# Mapping what a MarR-family regulator rewards in a helical minibinder

The target was a MarR family winged helix-turn-helix transcriptional regulator from Pseudovibrio, and the chain modelled may be only one domain of it. MarR proteins are bacterial regulators that bind DNA.

Target sequence: MRENHVAGQSLDQQKLKHERLRLWSGLSRASARIEAELRERMRIHFADVTLPRYDVLAALYEEPEGLLMSQLSRSLMVSNGNVTGIVERLVSNGLAERRSRDGDKRTHLVRLTAEGRRSYEIISAHYECWVDELLGCFDGAETEFLNKTLRSIS

The binder was a 71-residue helical minibinder.

Starting design: SEQALRQALAELFVEYKDLIRGASPEEKERYKEQFQREAERLQRRYERENGPPSQWYLKFASFLSRRIQAL

A model of the two together, with the target as the first chain:
């Protein structure tokens, strides 16, 4: 057994392939469970806010001068629903606004209004607490290790 | 209701986060103490009418308090 790893596909390499499949299964299940819980808590606490809408709010919050629709679509593609419809809803509710960039009507930035920024801040206070609770099984060292390790594949 | 209590606390947190971010070190400590007192007033007012809030609310309040203290 100890000399097998030199022959191309050692038992250690086969065990590593199996452990990688188990890791993927575990990551996939954990992600799905956390997302389902966040979705349910968002539904309960903020009936008019879905996770995709929260993601749009978060992206716009980070860019006070605004984002193009193409930039929003790219940043949200993994959680992406109807980004155009979400933005239209936010605008009609006074939480976001469109603005022309240098007078070019074909190129519009979307940004949060003051009300939109405040709405996001209220929701994010809850959201951050939920994430902290859902990941409470990890201590600081474990969290730091996982963050560093997972960055290598994102 | 507990939903109203949660909302009021979140609004208080956002207000004090803004105040503390712009404050001198001495003002920060006063604002942190004020936040704690106001949060306690909100909870006591709720409790007089409704009894103790849920464990989730208590965790939420503790989380926001820690966020304030870390500023």
């Amino acid at each position: 057994m100890r000399e097998n790893h030199v022959a191309g596909q050692s038992l250690d390499q086969q065990k590593l392939k199996h452990e990688r499949l188990r890791l993927w299964s575990g990551l996939s299940r954990a992600s799905a469970r956390i997302e389902a819980e966040l979705r349910e808590r968002m539904r309960i606490h903020f009936a008019d806010v879905t996770l995709p809408r929260y993601d749009v709010l978060a992206a716009l919050y980070e860019e006070p001068e605004g984002l193009l629709m193409s930039q929003l679509s790219r940043s949200l593609m993994v959680s992406n629903g109807n980004v155009t419809g979400i933005v239209e809803r936010l605008v009609s509710n006074g939480l976001a606004e469109r603005r022309s960039r240098d007078g070019d009507k074909r190129t519009h930035l979307v940004r949060l209004t003051a009300e939109g920024r405040r709405s996001y801040e209220i929701i994010s206070a809850h959201y951050e607490c939920w994430v902290d609770e859902l990941l409470g099984c990890f201590d600081g060292a474990e969290t730091e290790f996982l963050n560093k390790t997972l960055r290598s594949i994102s | 209701s507990e939903q109203a209590l949660r909302q009021a606390l979140a609004e208080l947190f956002v207000e004090y986060k803004d105040l503390i971010r712009g404050a001198s070190p001495e003002e920060k400590e006063r604002y942190k103490e004020q936040f704690q007192r106001e949060a306690e007033r909100l909870q006591r007012r709720y409790e007089r009418e409704n009894g103790p809030p849920s464990q989730w609310y208590l965790k939420f309040a503790s989380f926001l308090s820690r966020r304030i203290q870390a500023l």

Both the structures and the outcomes described here were computed; nothing was measured at the bench.

In the starting model, two binder helices lay against the target. From helix 1, Arg6 reached His45 of the target, Ala10 and Glu11 sat on Ile122, Phe13 covered Ala125, and Val14 touched Glu121 and Ile122. Asp18, further along, lay close to the target's Glu121, two like charges side by side. From helix 3, Trp56 packed against His45 and Trp130 and hydrogen-bonded to Glu133. Phe60 covered His126 and Cys129, while Phe63 lay across Glu128, Cys129 and Asp132. Near the end of that helix, Arg67 formed a salt bridge with Glu128. The patch was therefore mixed: a greasy strip around Ile122, Ala125 and Cys129, with histidines at one side and several acidic residues around it.

Each mutant below was compared with the baseline, meaning the best design so far.

## 1. E11D

Glu11, in the middle of helix 1, rested against the target's Ile122. The mutation to Asp kept the negative charge but shortened the side chain by one carbon. The mutant underperformed the baseline in silico, so Glu11 stayed. Asp11 had no placement the model could trust. The likely reason is reach: with the charge unchanged, the shorter chain was probably less able to cover Ile122.

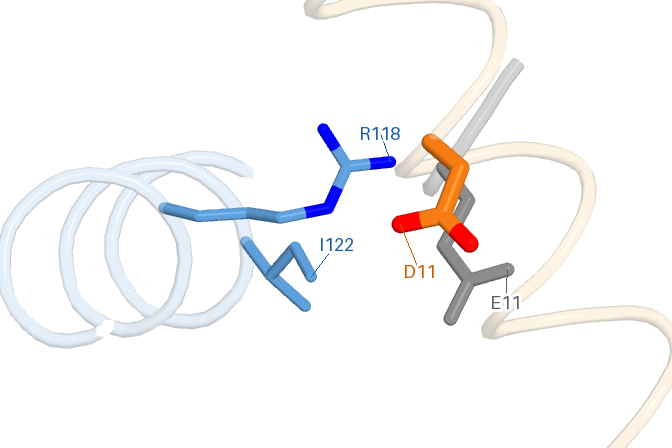
Close-up of E11D with the old side chain in gray, the new one in orange, and the target's Arg118 and Ile122 in blue. Only one of the repeated predictions is pictured each time, with dashes for its possible hydrogen bonds; a bond that most other predictions lack is treated as absent in the text.

## 2. A10V

Ala10 neighbours Glu11 on helix 1 and also sat on the target's Ile122. The mutation to Val added bulk and another nonpolar branch to the same spot. The result was a predicted loss, and the baseline was unchanged. Val10 was not placed with confidence, so its contacts cannot be read in detail. Val is as greasy as the site would seem to like, so size is the likelier problem: the helix may sit too close to the target here for a larger side chain.

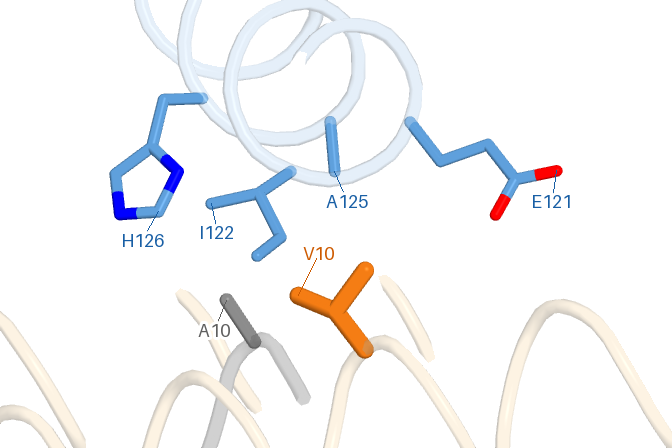
Close-up of A10V, with the target's Glu121, Ile122, Ala125 and His126.

## 3. K59E

Lys59, on helix 3, only grazed the target's Cys129 and Glu133. The mutation to Glu reversed its charge. In silico the mutant fell behind the baseline, which kept Lys59. Glu59 now sat near the target's Glu133, and Ala10 lost its contact with Ile122 on the other helix. Repulsion between the two negative charges probably contributed.

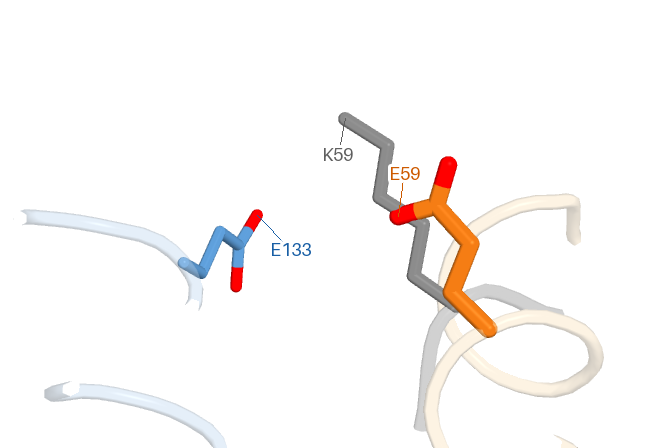
Close-up of K59E, with the target's Glu133.

## 4. R6I + R67H

Two mutations were made together, one on each helix. Arg6 packed against the target's His45 and hydrogen-bonded to it, and Arg67 held a salt bridge with Glu128. Ile at 6 removed both charge and hydrogen-bonding ability; His at 67 put a shorter, more weakly basic side chain in place of Arg. This double mutant suffered a large predicted loss, and neither mutation was kept. Neither new side chain had a reliable position in the model. Giving up two polar contacts at once may explain the drop, but this mutant cannot show which mutation did the harm.

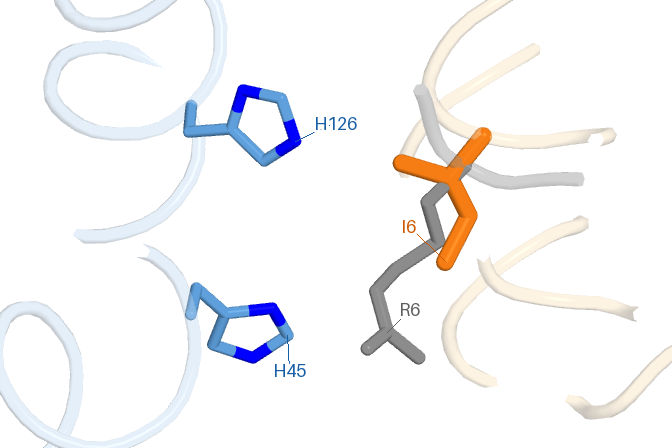
Close-up of R6I, with the target's His45 and His126.

## 5. F60W

Phe60 sat mid-interface on helix 3, its ring against the target's His126 and Cys129. The mutation to Trp kept an aromatic side chain but made it larger. The predicted loss was large, and Phe60 stayed in the baseline. The model gave no dependable position for Trp60. Since aromatic character was preserved, the extra size is the likelier fault.

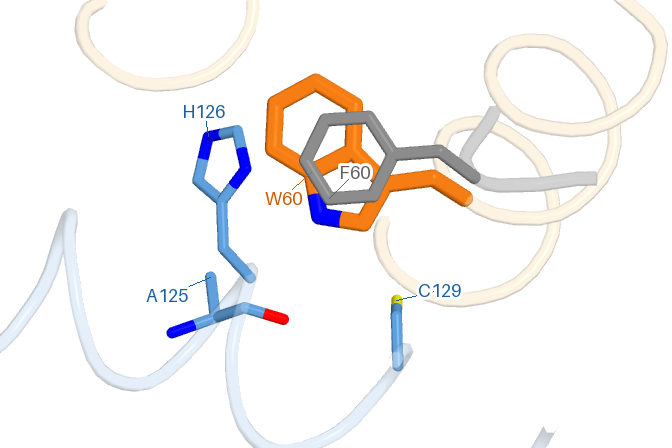
Close-up of F60W, with the target's Ala125, His126 and Cys129.

## 6. R6S

This mutation returned to position 6, where the baseline still had Arg6 packed against and hydrogen-bonded to the target's His45. Ser is much smaller and uncharged, yet still polar. The mutant outperformed the baseline in silico by a wide margin, and R6S was carried forward. Ser6 now touched and hydrogen-bonded to His126 instead of His45. Its neighbours gained too: the Gln7 side chain hydrogen-bonded to the backbone of His45 and lay against Phe46, and Trp56 added contact with His126. A plausible reading is that removing the long Arg made room for these residues to settle closer.

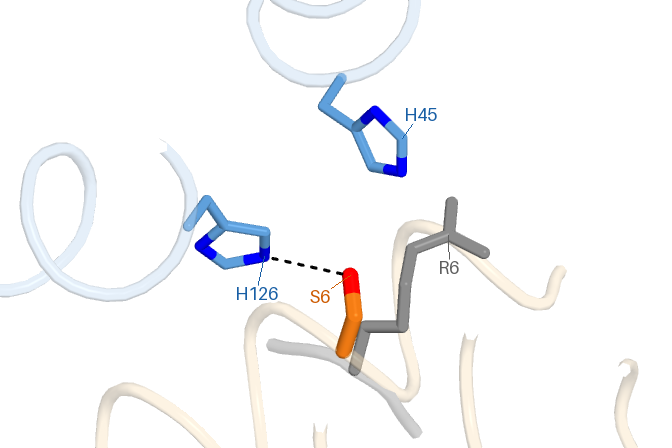
Close-up of R6S, with the target's His45 and His126.

## 7. Q7A

In the new baseline, Gln7 on helix 1 made the two contacts just described, with the backbone of His45 and with Phe46. The mutation to Ala removed nearly all of that side chain. The predicted outcome was essentially level, and the baseline kept Gln7. Ala7 only brushed the target's Ile122 and His126. The Gln7 contacts, tidy as they looked, were probably worth little overall.

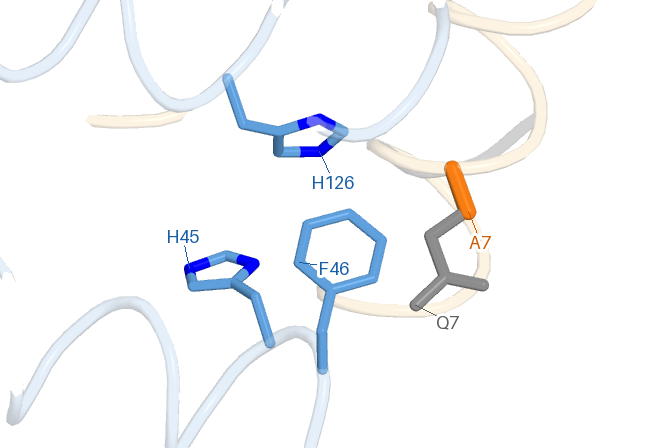
Close-up of Q7A, with the target's His45, Phe46 and His126.

## 8. Q3D

Gln3, near the start of helix 1, packed against the target's His45. The mutation to Asp gave a shorter, negatively charged side chain. The mutant underperformed in silico, and Gln3 was retained. Asp3 did hydrogen-bond to His45, but the packing was gone. The shorter side chain may have covered the histidine less well, though the contacts alone do not settle why a new hydrogen bond came with a loss.

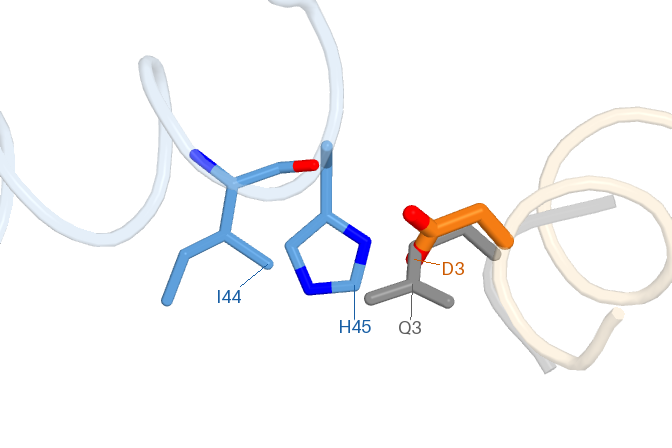
Close-up of Q3D, with the target's Ile44 and His45.

## 9. Q7L + W56E

Again two mutations came together. Gln7 still held the backbone of His45 and lay against Phe46; Trp56, on helix 3, packed against the target's His45, His126 and Trp130. Leu at 7 exchanged a polar side chain for a greasy one, and Glu at 56 exchanged a large aromatic for a smaller, charged one. There was a predicted gain, and both mutations joined R6S in the baseline. The contacts do not explain it. Leu7 skimmed Phe46, Ile122 and His126, Glu56 made only slight contact with His45 and Trp130, and Ser6 and Ala10 lost their earlier contacts with His126 and Ile122. The gain belongs to the pair, since neither mutation was tried alone.

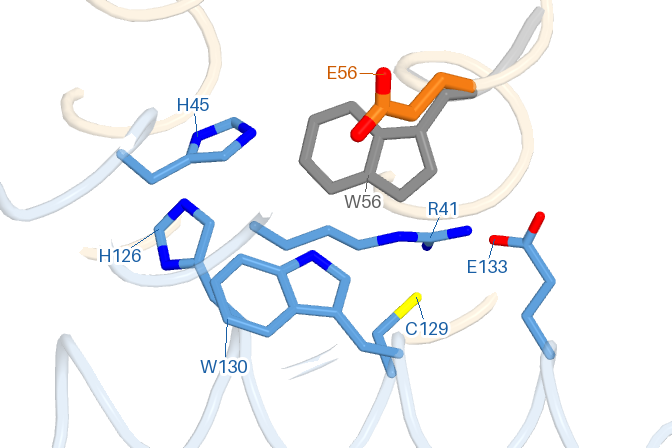
Close-up of W56E, with the target's Arg41, His45, His126, Cys129, Trp130 and Glu133.

## 10. F60W

The Trp mutation at position 60 was tried again on the changed baseline, where Phe60 now covered Ala125 as well as His126 and Cys129. Once more the predicted loss was large, and Phe60 remained. This time Trp60 was placed clearly and touched the same three target residues. A list of contacts therefore cannot account for the drop; a poorer fit of the bulkier ring is a reasonable guess.

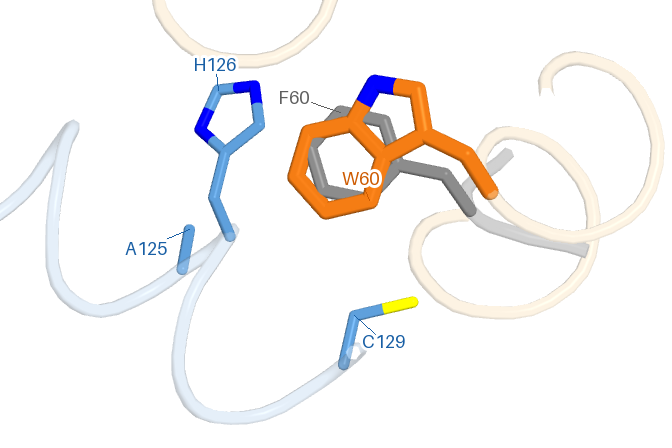
Close-up of F60W on the updated baseline, with the target's Ala125, His126 and Cys129.

## 11. F60A

Here Phe60, still seated on Ala125, His126 and Cys129, was cut back to Ala. The mutant underperformed the baseline by a large margin in silico, and the mutation was dropped. Ala60 just reached His126 and Cys129. Other contacts appeared on helix 1: Gln3 packed against His45, Ser6 hydrogen-bonded to His45, and the Ser6 backbone hydrogen-bonded to His126. They did not make up the difference, probably because so much nonpolar surface had been lost at position 60.

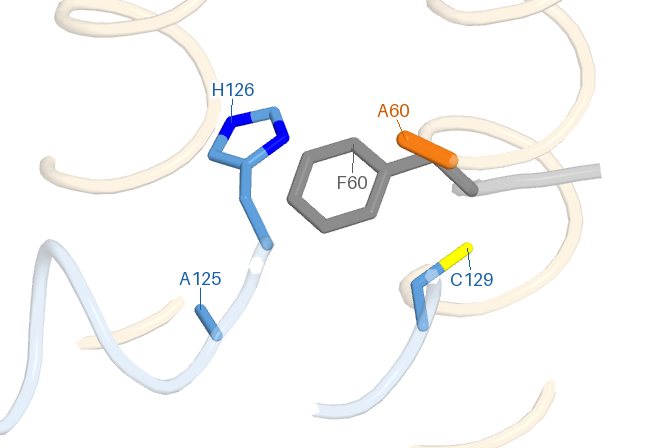
Close-up of F60A, with the target's Ala125, His126 and Cys129.

## 12. R67N

Arg67, near the end of helix 3, formed the salt bridge with the target's Glu128. Asn is shorter and has no charge, so the mutation removed that pairing. The predicted result hardly moved, and the baseline kept Arg67. Asn67 held no lasting contact with the target. The salt bridge was probably contributing little, as can happen when charged groups must give up water to pair.

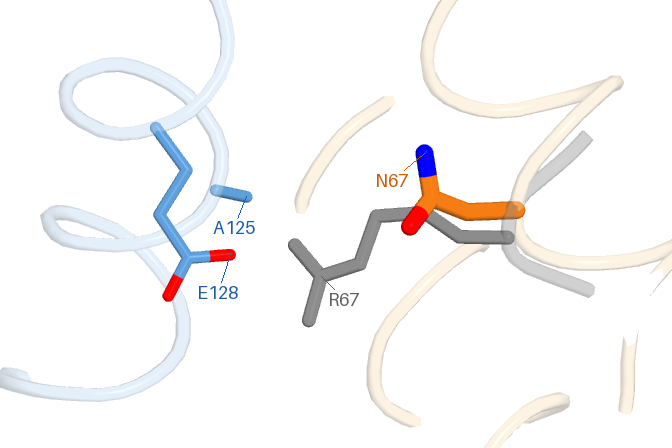
Close-up of R67N, with the target's Ala125 and Glu128.

## 13. R66N

Next door, Arg66 made only marginal contact with the target's Asp132. The mutation to Asn again removed a positive charge. In silico this mutant was on a par with the baseline, which stayed as it was. Asn66 had no stable contact with the target. With so little contact at the outset, there was probably little to lose.

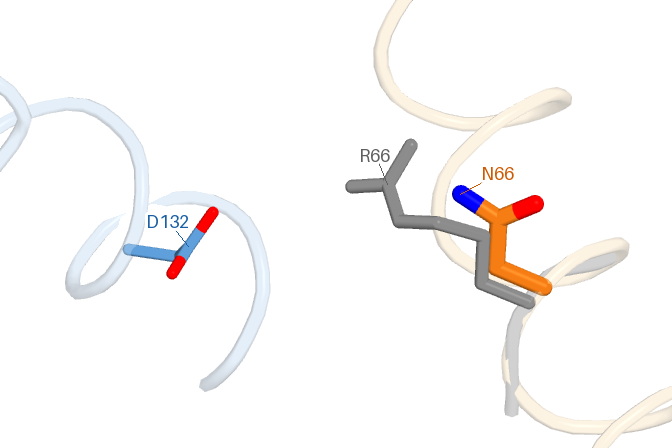
Close-up of R66N, with the target's Asp132.

## 14. F63R

Phe63, one helical turn beyond Phe60, lay across the target's Glu128, Cys129 and Asp132. With two acidic residues there, the mutation to Arg offered a chance of charge pairing at the cost of the aromatic ring. The outcome was a large predicted loss, and Phe63 stayed. Arg63 could not be placed reliably. The nonpolar cover that Phe63 gave was probably worth more than any attraction to the nearby acids.

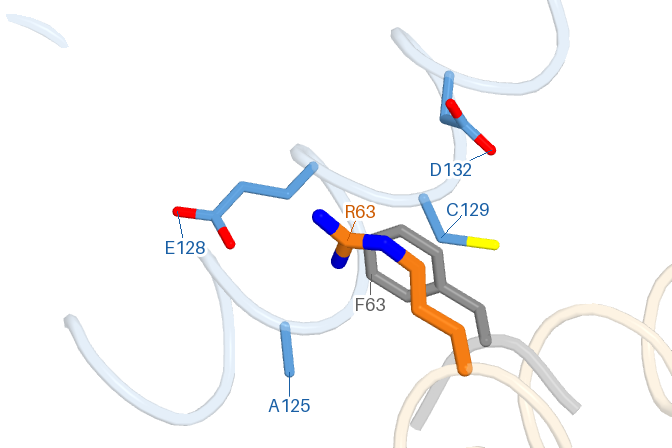
Close-up of F63R, with the target's Ala125, Glu128, Cys129 and Asp132.

## 15. A10N + F60W

This double mutant touched both helices. Ala10 lightly contacted the target's Ile122, Ala125 and His126, and Phe60 packed against Ala125, His126 and Cys129. Asn at 10 was larger and polar; Trp at 60 was the same enlargement seen before. The mutant fell far below the baseline in silico, and neither mutation was kept. Neither side chain had a trustworthy position. F60W alone had already brought a large predicted loss, so the effect of A10N cannot be separated out.

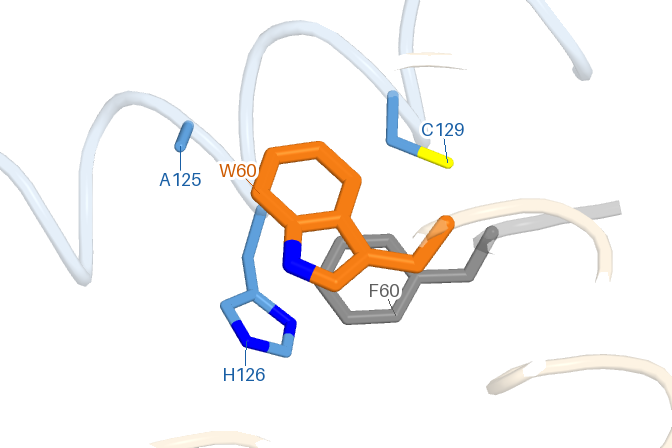
Close-up of F60W in the double mutant, with the target's Ala125, His126 and Cys129.

## 16. F60H

Phe60 held its usual place over Ala125, His126 and Cys129. The mutation to His kept a ring, but a smaller and more polar one. A large predicted loss followed, and the baseline was unchanged. His60 still packed against His126 and Cys129 but no longer against Ala125. A polar ring is probably a poor match for this largely nonpolar spot.

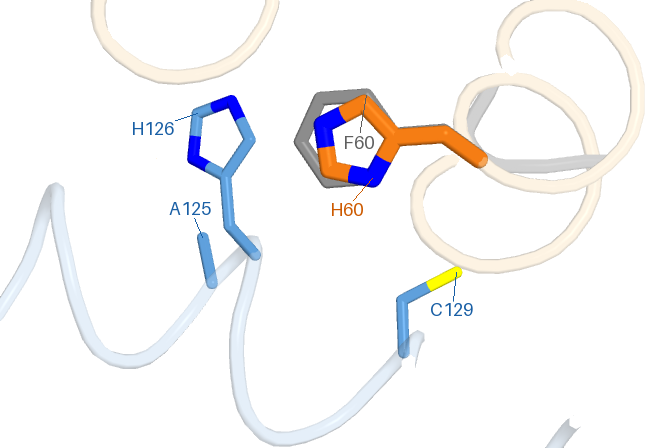
Close-up of F60H, with the target's Ala125, His126 and Cys129.

## 17. K59Y

At position 59 the baseline Lys still did little more than graze Cys129 and Glu133. The mutation to Tyr brought an aromatic ring with a hydroxyl group. The mutant outperformed the baseline in silico, a plain gain, and K59Y was carried forward. Tyr59 packed against Cys129 and Glu133 and hydrogen-bonded to Asp132, while Gln3 packed against His45. Tyr probably suited the site because it could cover nonpolar surface and still offer a polar group to the acidic edge.

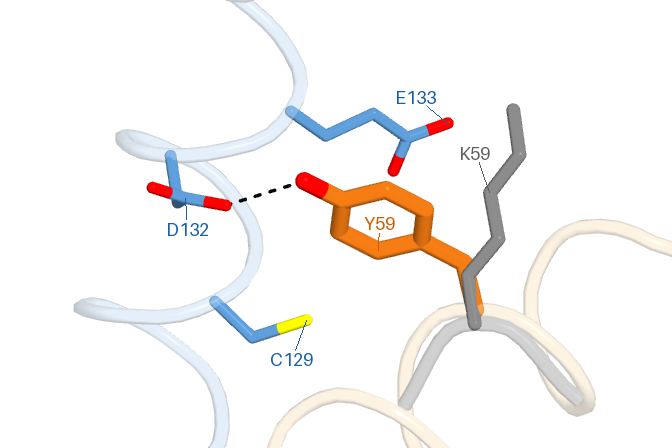
Close-up of K59Y, with the target's Cys129, Asp132 and Glu133.

## The final design

The best design carried R6S, Q7L, W56E and K59Y, and it was predicted to be far better than the starting design, with a confidently modelled interface.

Final design: SEQALSLALAELFVEYKDLIRGASPEEKERYKEQFQREAERLQRRYERENGPPSQEYLYFASFLSRRIQAL

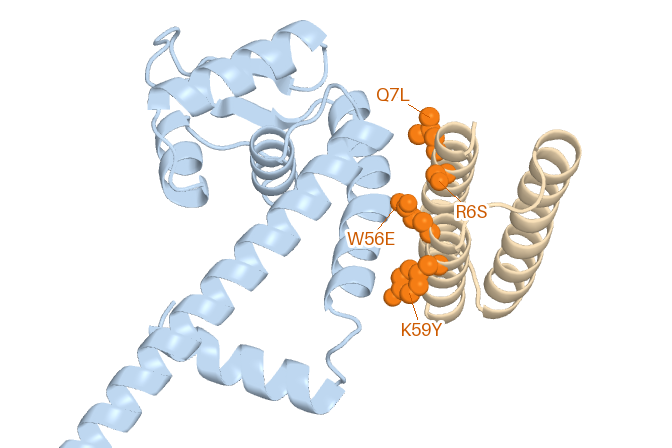
The whole final complex, with the target in pale blue, the binder in pale orange, and the side chains that differ from the start as orange spheres.

## What this target wants from a binder

The predictions favor a nonpolar core on helix 3. Position 60 wants Phe in particular: Trp, Ala and His each brought a large predicted loss, even when some or all of the contacts survived. Position 63 also appears to want Phe over Ala125's neighbours Glu128 and Cys129, and Arg did badly there despite the acids nearby. Position 59, at the edge, favors Tyr, which can both pack and hydrogen-bond; Glu, facing Glu133, is best avoided.

On helix 1, the predictions favor keeping Ala at 10, where Val cost ground, and Glu at 11, where even Asp was worse. Gln at 3 was preferred to Asp beside His45. Position 6 favors a small polar Ser over Arg, although Ser6 later lost its contact with His126 without the design falling back. Ile at 6 was tried only alongside R67H, so its own effect is unknown.

Some lessons are looser. Leu7 and Glu56 are supported only as a pair, though Glu56 did hydrogen-bond to His45 in the final model. Polar contacts at the rim seem to count for less than they appear to: removing the Arg67 salt bridge or the Arg66 side chain changed almost nothing. Phe13, Val14 and Asp18 were never varied, so the predictions say nothing about alternatives there, including whether relieving the like charges of Asp18 and the target's Glu121 would help.